# Mutating an antibody against a YCII-related domain

A phenylalanine on a β-strand, just ahead of two glycines and an aspartate, is the landmark of this site on a bacterial YCII-related domain-containing protein. The binder is an antibody Fv. All structures and outcomes here come from computation, and none has been checked by experiment.

Target sequence: MEFFCYHRDRPGSLPLREKLLEEHWSYMDRFSLIARGPTFGGDVLAGSVHIVDVPDAAAARAFAFDEPCYQAGAYRDVLVRRWRNVLGRTMWDFPGAGGHLVLGFGCGEPVDLQPVRADGLVAYGPLLSDDGSQWLGTAALVRSEDPAAVLSVDRYDAVEVHDWQPGGRR

Starting design: VH: QVQLVQSGAEVKKPGASVKVSCKASGYALHLYATGWFRQAPGQGLEWIGDILLFLGRINYNEIFKGKATMTADTSTNTAYMELSSLRSEDTAVYYCSRRDDETRGLYWGQGTLVTVSS VL: DIQMTQRPDSLSASVGDRVTMSCKSSQSLLDLFDKKNYLTWYQQKPGQPPKLLIYWASTRESGVPDRFSGSGSGTDFTFTISSLQPEDIATYYCQNALTASSTFGQGTKVEIK

Predicted structure:
Amino acid sequence: MEFFCYHRDRPGSLPLREKLLEEHWSYMDRFSLIARGPTFGGDVLAGSVHIVDVPDAAAARAFAFDEPCYQAGAYRDVLVRRWRNVLGRTMWDFPGAGGHLVLGFGCGEPVDLQPVRADGLVAYGPLLSDDGSQWLGTAALVRSEDPAAVLSVDRYDAVEVHDWQPGGRR
Amino acid sequence: QVQLVQSGAEVKKPGASVKVSCKASGYALHLYATGWFRQAPGQGLEWIGDILLFLGRINYNEIFKGKATMTADTSTNTAYMELSSLRSEDTAVYYCSRRDDETRGLYWGQGTLVTVSS
Amino acid sequence: DIQMTQRPDSLSASVGDRVTMSCKSSQSLLDLFDKKNYLTWYQQKPGQPPKLLIYWASTRESGVPDRFSGSGSGTDFTFTISSLQPEDIATYYCQNALTASSTFGQGTKVEIK
Repeated sequence: MEFFCYHRDRPGSLPLREKLLEEHWSYMDRFSLIARGPTFGGDVLAGSVHIVDVPDAAAARAFAFDEPCYQAGAYRDVLVRRWRNVLGRTMWDFPGAGGHLVLGFGCGEPVDLQPVRADGLVAYGPLLSDDGSQWLGTAALVRSEDPAAVLSVDRYDAVEVHDWQPGGRR
Repeated sequence: QVQLVQSGAEVKKPGASVKVSCKASGYALHLYATGWFRQAPGQGLEWIGDILLFLGRINYNEIFKGKATMTADTSTNTAYMELSSLRSEDTAVYYCSRRDDETRGLYWGQGTLVTVSS
Repeated sequence: DIQMTQRPDSLSASVGDRVTMSCKSSQSLLDLFDKKNYLTWYQQKPGQPPKLLIYWASTRESGVPDRFSGSGSGTDFTFTISSLQPEDIATYYCQNALTASSTFGQGTKVEIK
């Protein structure tokens, strides 16, 4: 069962993340990741994507909260959502340069359950409630000059685009 | 106290290259993004790029790709920006900057005048 | 890239006048999570680097006089000097601080009559 985790950095977090880098990597090696990597607002570190395959929502929250940098206070919060891997692959099956995290937040009738086009998609899928019964939006990692175009933007309450690069020691 | 001190003014001929230095004090350079800008005489500010070493992140303005090269030396806490194939229109003051993580405001070095003339 | 357009290109006013200038961005500068508008204002005097005055569209940097203020949200922003002083002769820039490309407006040059 896949979950989208997005840890959001406190300002000035990077020195603490540097001190804990090996602990963070050793922690992540215990899990099956779909994708990972830091996000940026401008040239400032904003957060880290951690898309993980775990048995259930409780395991996803344990994964997100027990993470060494979260425990040490480097992150201000974490978004945890059930997420369905529409592409059926990991970011390592599609290696390349950085791109963008695209987040669409919404409710009600599902949209964008399948991508309109596959060009530049690293990861794509709906954000769901823990039991999978409610559509809550869409999360994608994409290499595109127009990253927001992967979503029907006017169908969402909010759309965010963050610069993203692949992370981890692999 | 955060400070950025740049190398002195340079006079170059067309076709040469120049390397501007930016020594940081009061913080560890590799853990913060360093930006580079230029300002031609009487003109506005033009973003060249930024570099965040610890995460291996380097961004260039498209018009400077292949023209500018940003590097840094963590042992001396110094950032560098090199311009190649200089032309007279590259005559400008070149600035390094550091962005505040919370406000995202820029704090600037004193500037380095690069003059390109025959 | 987010384009930043300032108006006017220049203005001339007397000491004590209220001075305003505008900045428009091609895309919203509002961060939806922290609800801040990442728009920054700088003052630049001849021969000097830019000096930060206002961040998050409306918050004054420490040590900046009360006569400097900013307002606006989304794509439309205003910078005001409530009572122009002789030392305020400068060019003023707005800047996108939301995205990786750190784009500046073309500047507004302020002169004394």

Binder residues carry the prefix H: for the heavy chain or L: for the light chain, and target residues have no prefix. Numbering runs sequentially along each chain and follows no antibody scheme. Each design is compared with the parent, the best design up to that point.

## Design 1: H:F54Y

Does the H:F54Y variant gain or lose affinity compared with the parent?

Prediction: It loses a great deal of affinity. In CDR-H2, H:F54 rests against L14, E18 and L21 on a helical part of the target. With tyrosine, no reliable binding arrangement emerges. The only addition is a hydroxyl, which suggests that this leucine-lined spot lacks either room or a partner for a polar tip. The parent stays.

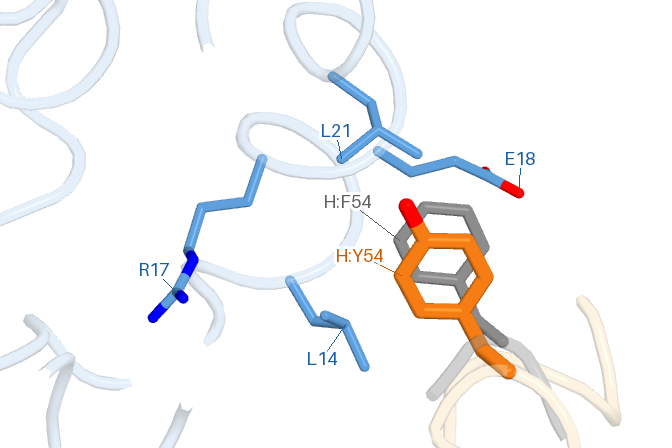
H:F54Y beside target L14, R17, E18 and L21, with the old side chain in gray, the new one in orange and the target's residues in blue. The close-ups each come from a single predicted structure, whose polar contacts are dashed; the text goes by what most predictions agree on, which may be fewer bonds.

## Design 2: H:R104Q

Can you assess whether H:R104Q makes a better or a worse binder?

Prediction: A much worse binder. H:R104 in CDR-H3 lies against G41 and V44, whereas the glutamine variant cannot be placed on the target with confidence. Glutamine is shorter and neutral, so arginine's reach, its charge or both may matter here. The mutation is dropped.

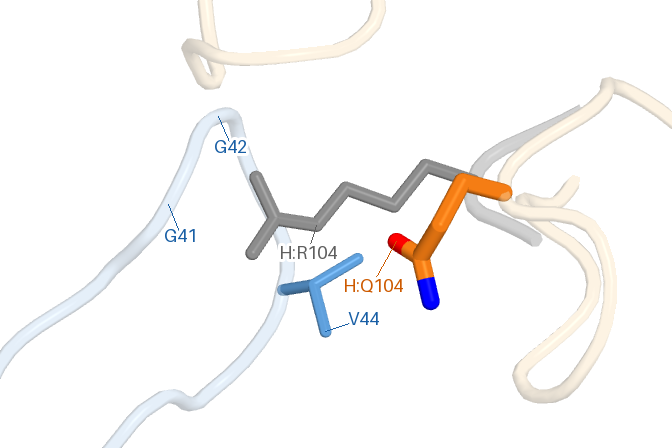
H:R104Q, overlaid on the parent's pose, with target G41, G42 and V44.

## Design 3: H:L52F

Hypothetically, would H:L52F make this binder worse or better at binding the target?

Prediction: Far worse. H:L52 in CDR-H2 makes a nonpolar contact with L14. Phenylalanine is also nonpolar, yet on this parent it leaves the complex without a dependable pose. The contacts do not explain why, and the parent is kept.

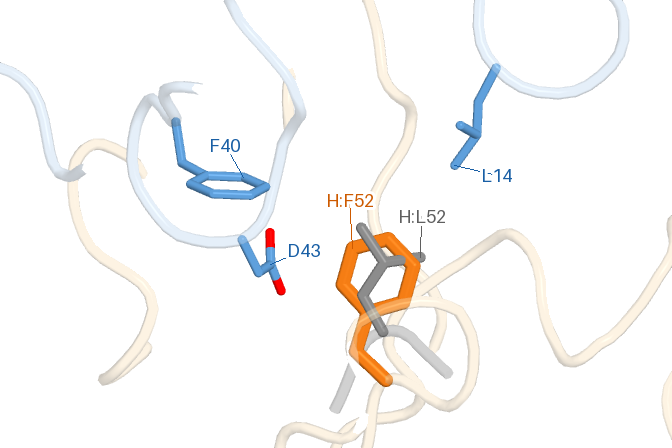
H:L52F near target L14, F40 and D43.

## Design 4: H:R57Q

Would H:R57Q strengthen the binder's grip on the target?

Prediction: No, it weakens the grip sharply. H:R57 in CDR-H2 leans on F40 and forms a salt bridge with D163. Glutamine can make hydrogen bonds but cannot supply the opposite charge, a plausible reason why the variant finds no convincing position on the target. Arginine stays.

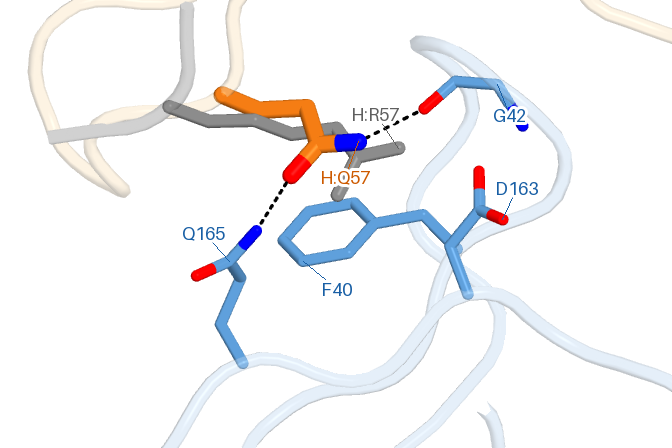
H:R57Q with target F40, G42, D163 and Q165.

## Design 5: H:L31F

Is H:L31F expected to increase affinity for the target?

Prediction: No, a large decrease is expected. H:L31 in CDR-H1 fits against L14, P15 and E18, and with phenylalanine the binding arrangement becomes uncertain. Both side chains are hydrophobic, so the trouble is probably shape: a rigid ring may not fit where branched leucine does. The parent is unchanged.

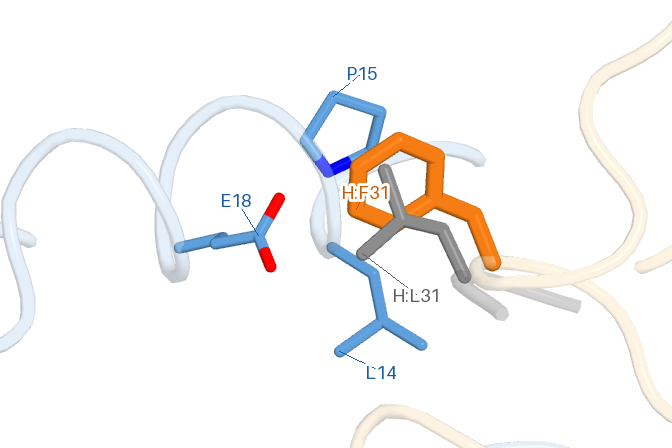
H:L31F next to target L14, P15 and E18.

## Design 6: H:L55Y

Compared with the parent, does the H:L55Y variant gain or lose affinity?

Prediction: It gains a great deal. H:L55 in CDR-H2 touches L14 and F40 and has a backbone hydrogen bond to Q165. Tyrosine keeps all of these and also reaches P38 and L45. Its ring appears to cover a hydrophobic patch that leucine only partly fills, outweighing the loss of H:L52's packing against L14. This design becomes the parent.

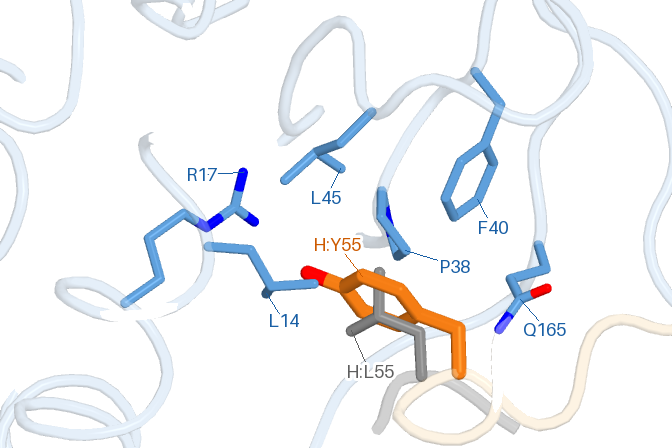
H:L55Y among target L14, R17, P38, F40, L45 and Q165.

## Design 7: H:F54N

Would you judge the binder better or worse with H:F54N?

Prediction: Much worse. Asparagine replaces the ring that covers L14, E18 and L21 with a small polar amide, and no trustworthy pose remains. Together with design 1, this suggests that the position needs a sizeable, wholly nonpolar side chain. H:F54 is retained.

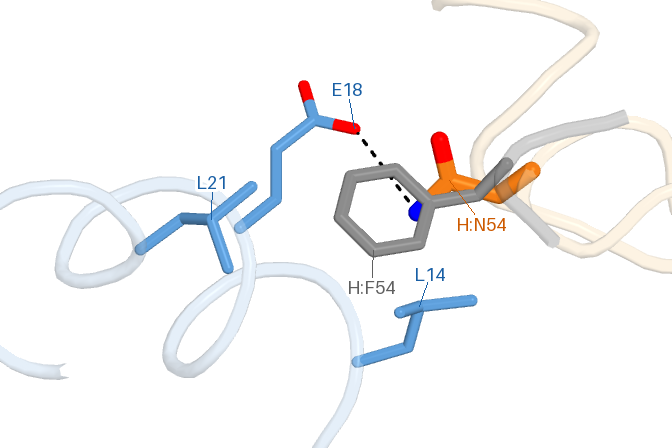
H:F54N facing target L14, E18 and L21.

## Design 8: H:Y32P

In principle, would H:Y32P make binding worse or better?

Prediction: Worse. In the parent, H:Y32 of CDR-H1 sits against P15, while proline has no lasting contact with the target. Nearby H:H30 loses its packing and hydrogen bond with E18, and L:F33 parts from E160.

New contacts do form: H:R57 hydrogen-bonds to Q165, H:N59 meets G42, and H:D101 makes a backbone-to-backbone hydrogen bond with G12. They evidently fail to compensate. Proline restricts the backbone and may pull CDR-H1 out of register with the helix. The mutation is discarded.

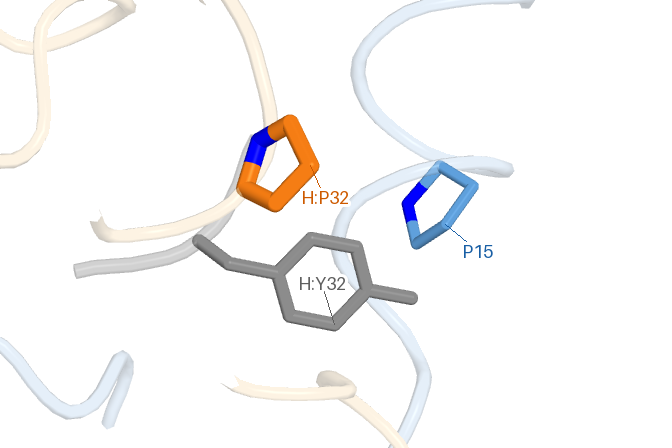
H:Y32P beside target P15.

## Design 9: L:A100F

Would L:A100F tighten the binder's hold on the target?

Prediction: No, binding stays roughly where it is. L:A100 in CDR-L3 touches G42, and phenylalanine extends that contact to D43. The heavy chain's contacts shift in response. H:A33 and H:R99 lose their packing on D43, whose salt bridge passes from H:R99 to H:R57. H:N59 gains a hydrogen bond to D43, and H:R99 gains one to the backbone of G42. The gains and losses seem to cancel, and the parent stays.

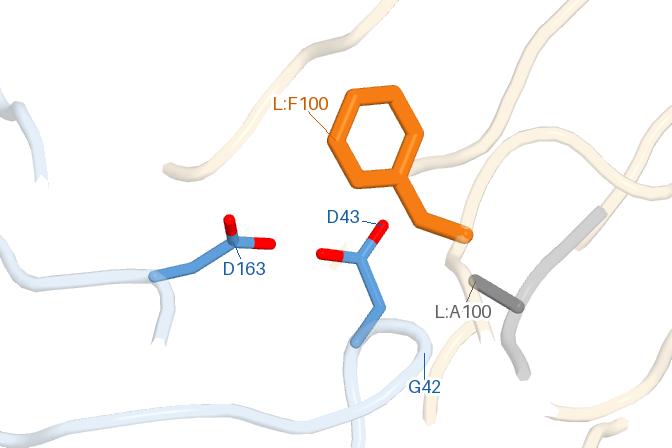
L:A100F with target G42, D43 and D163.

## Design 10: L:L32N

Should L:L32N be expected to raise affinity?

Prediction: No, little change is expected. L:L32 in CDR-L1 touches A158 in the starting design but has no consistent target contact in the current parent. Asparagine has none either, which probably explains why swapping a nonpolar side chain for a polar one matters so little. The mutation is not carried forward.

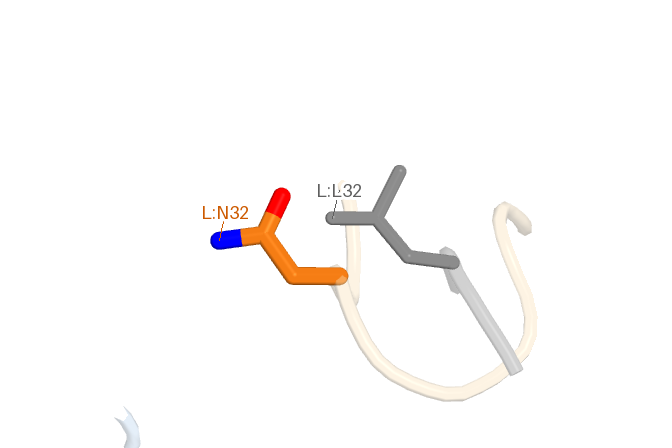
L:L32N, with no target residue close enough to be drawn.

## Design 11: H:L52D

Does the H:L52D variant gain affinity over the parent, or lose it?

Prediction: It loses heavily. H:L52 now only grazes L14, F40 and D43, but with aspartate the complex no longer settles into a credible arrangement. A carboxylate here would face hydrophobic side chains and the like charge of D43, both likely to be costly. Even a lightly used position can reject unsuitable chemistry. The parent is kept.

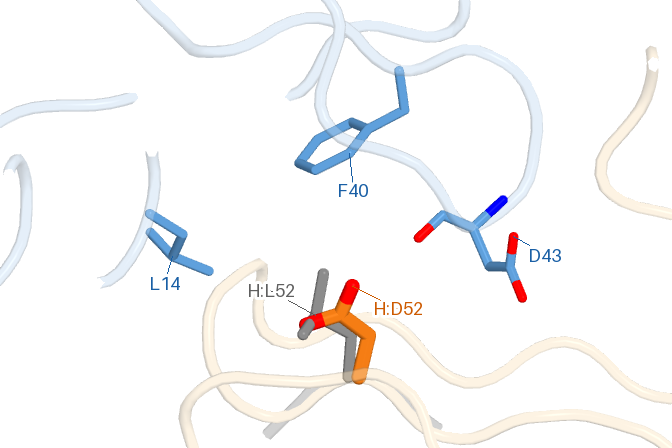
H:L52D, overlaid on the parent's pose, with target L14, F40 and D43.

## Design 12: H:D101F

Can you tell whether H:D101F yields a better or a worse binder?

Prediction: A far worse binder. H:D101 in CDR-H3 only brushes P11 and G12. Phenylalanine settles against G12, while H:H30 loses its packing on E18. These modest changes do not account for so large a drop, although a small polar residue may suit this target loop better than a bulky ring. Aspartate stays.

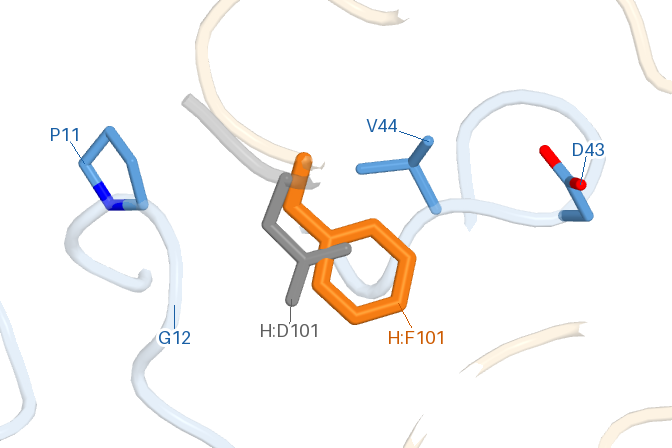
H:D101F near target P11, G12, D43 and V44.

## Design 13: H:L52F

Supposing H:L52F is made on the current parent, would binding be worse or better?

Prediction: Better. Where leucine only skims L14, F40 and D43, phenylalanine packs against L14 and F40. The same mutation fares very badly in design 3, and the two parents differ only by H:L55Y. The tyrosine may shift the local fit enough to leave a gap that a ring can fill. A mutation's value can therefore depend on its neighbors. This design becomes the parent.

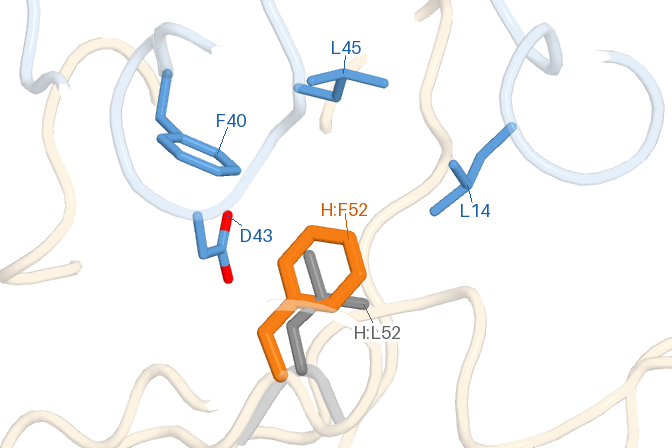
H:L52F with target L14, F40, D43 and L45.

## Design 14: L:F33Q

Would L:F33Q strengthen the way the binder holds the target?

Prediction: Yes, it strengthens binding. L:F33 in CDR-L1 lies against R8 and E160. Glutamine gives up E160, keeps R8, and both packs against and hydrogen-bonds to Y6 and H162. These strand residues offer polar groups, which an amide can probably use better than a phenyl ring can. The mutation is kept.

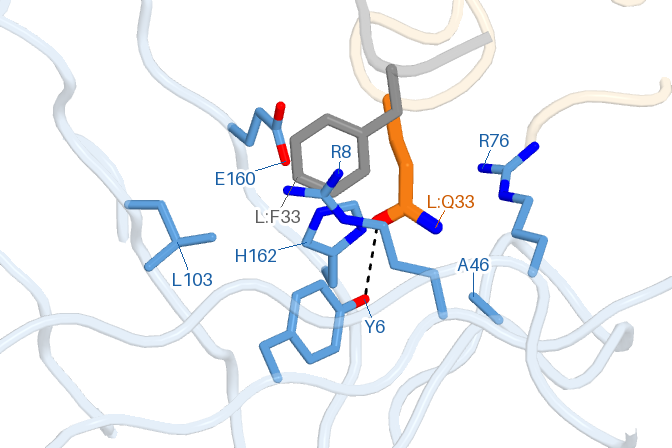
L:F33Q among target Y6, R8, A46, R76, L103, E160 and H162.

## The best design

The best design overall is design 14, which carries H:L52F+H:L55Y+L:F33Q. It is predicted to bind far better than the starting design, and its interface is modelled with confidence.

Final sequence: VH: QVQLVQSGAEVKKPGASVKVSCKASGYALHLYATGWFRQAPGQGLEWIGDIFLFYGRINYNEIFKGKATMTADTSTNTAYMELSSLRSEDTAVYYCSRRDDETRGLYWGQGTLVTVSS VL: DIQMTQRPDSLSASVGDRVTMSCKSSQSLLDLQDKKNYLTWYQQKPGQPPKLLIYWASTRESGVPDRFSGSGSGTDFTFTISSLQPEDIATYYCQNALTASSTFGQGTKVEIK

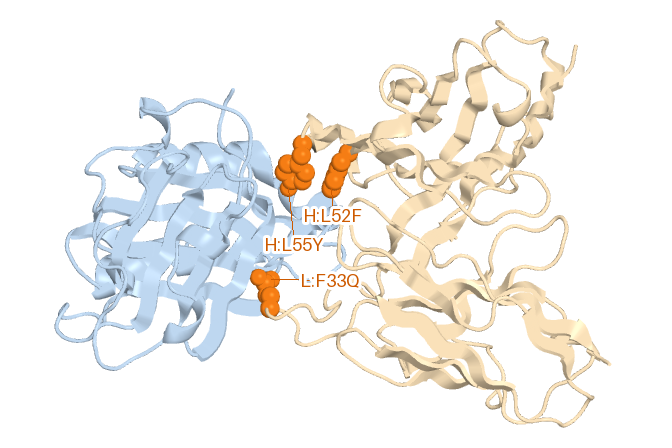
The whole final complex, with the target in pale blue, the binder in pale orange and the side chains that differ from the start as orange spheres.

## What this target wants from a binder

The predictions favor a hydrophobic center built around target L14 and F40. H:Y55 covers both and extends to P38 and L45, while H:F52 helps only when that tyrosine is present. On the helical side, H:L31 and H:F54 are preferred over the replacements tried, with H:Y32 kept and H:H30 hydrogen-bonding to E18.

Around this center, the models favor charged and polar side chains. H:R57 pairs with D163, H:R104 lies along G41 and V44, H:D101 meets the P11–G12 loop, and L:Q33 hydrogen-bonds to Y6 and H162. The final model also has salt bridges from H:R99 to D43 and from L:D34 to R76, though neither binder position is probed by mutation. The changes tried at L:L32 and L:A100 make little predicted difference.

The predictions argue against polar groups at H:54, a negative charge at H:52, phenylalanine at H:31 or H:101, proline at H:32, and glutamine in place of H:R57 or H:R104.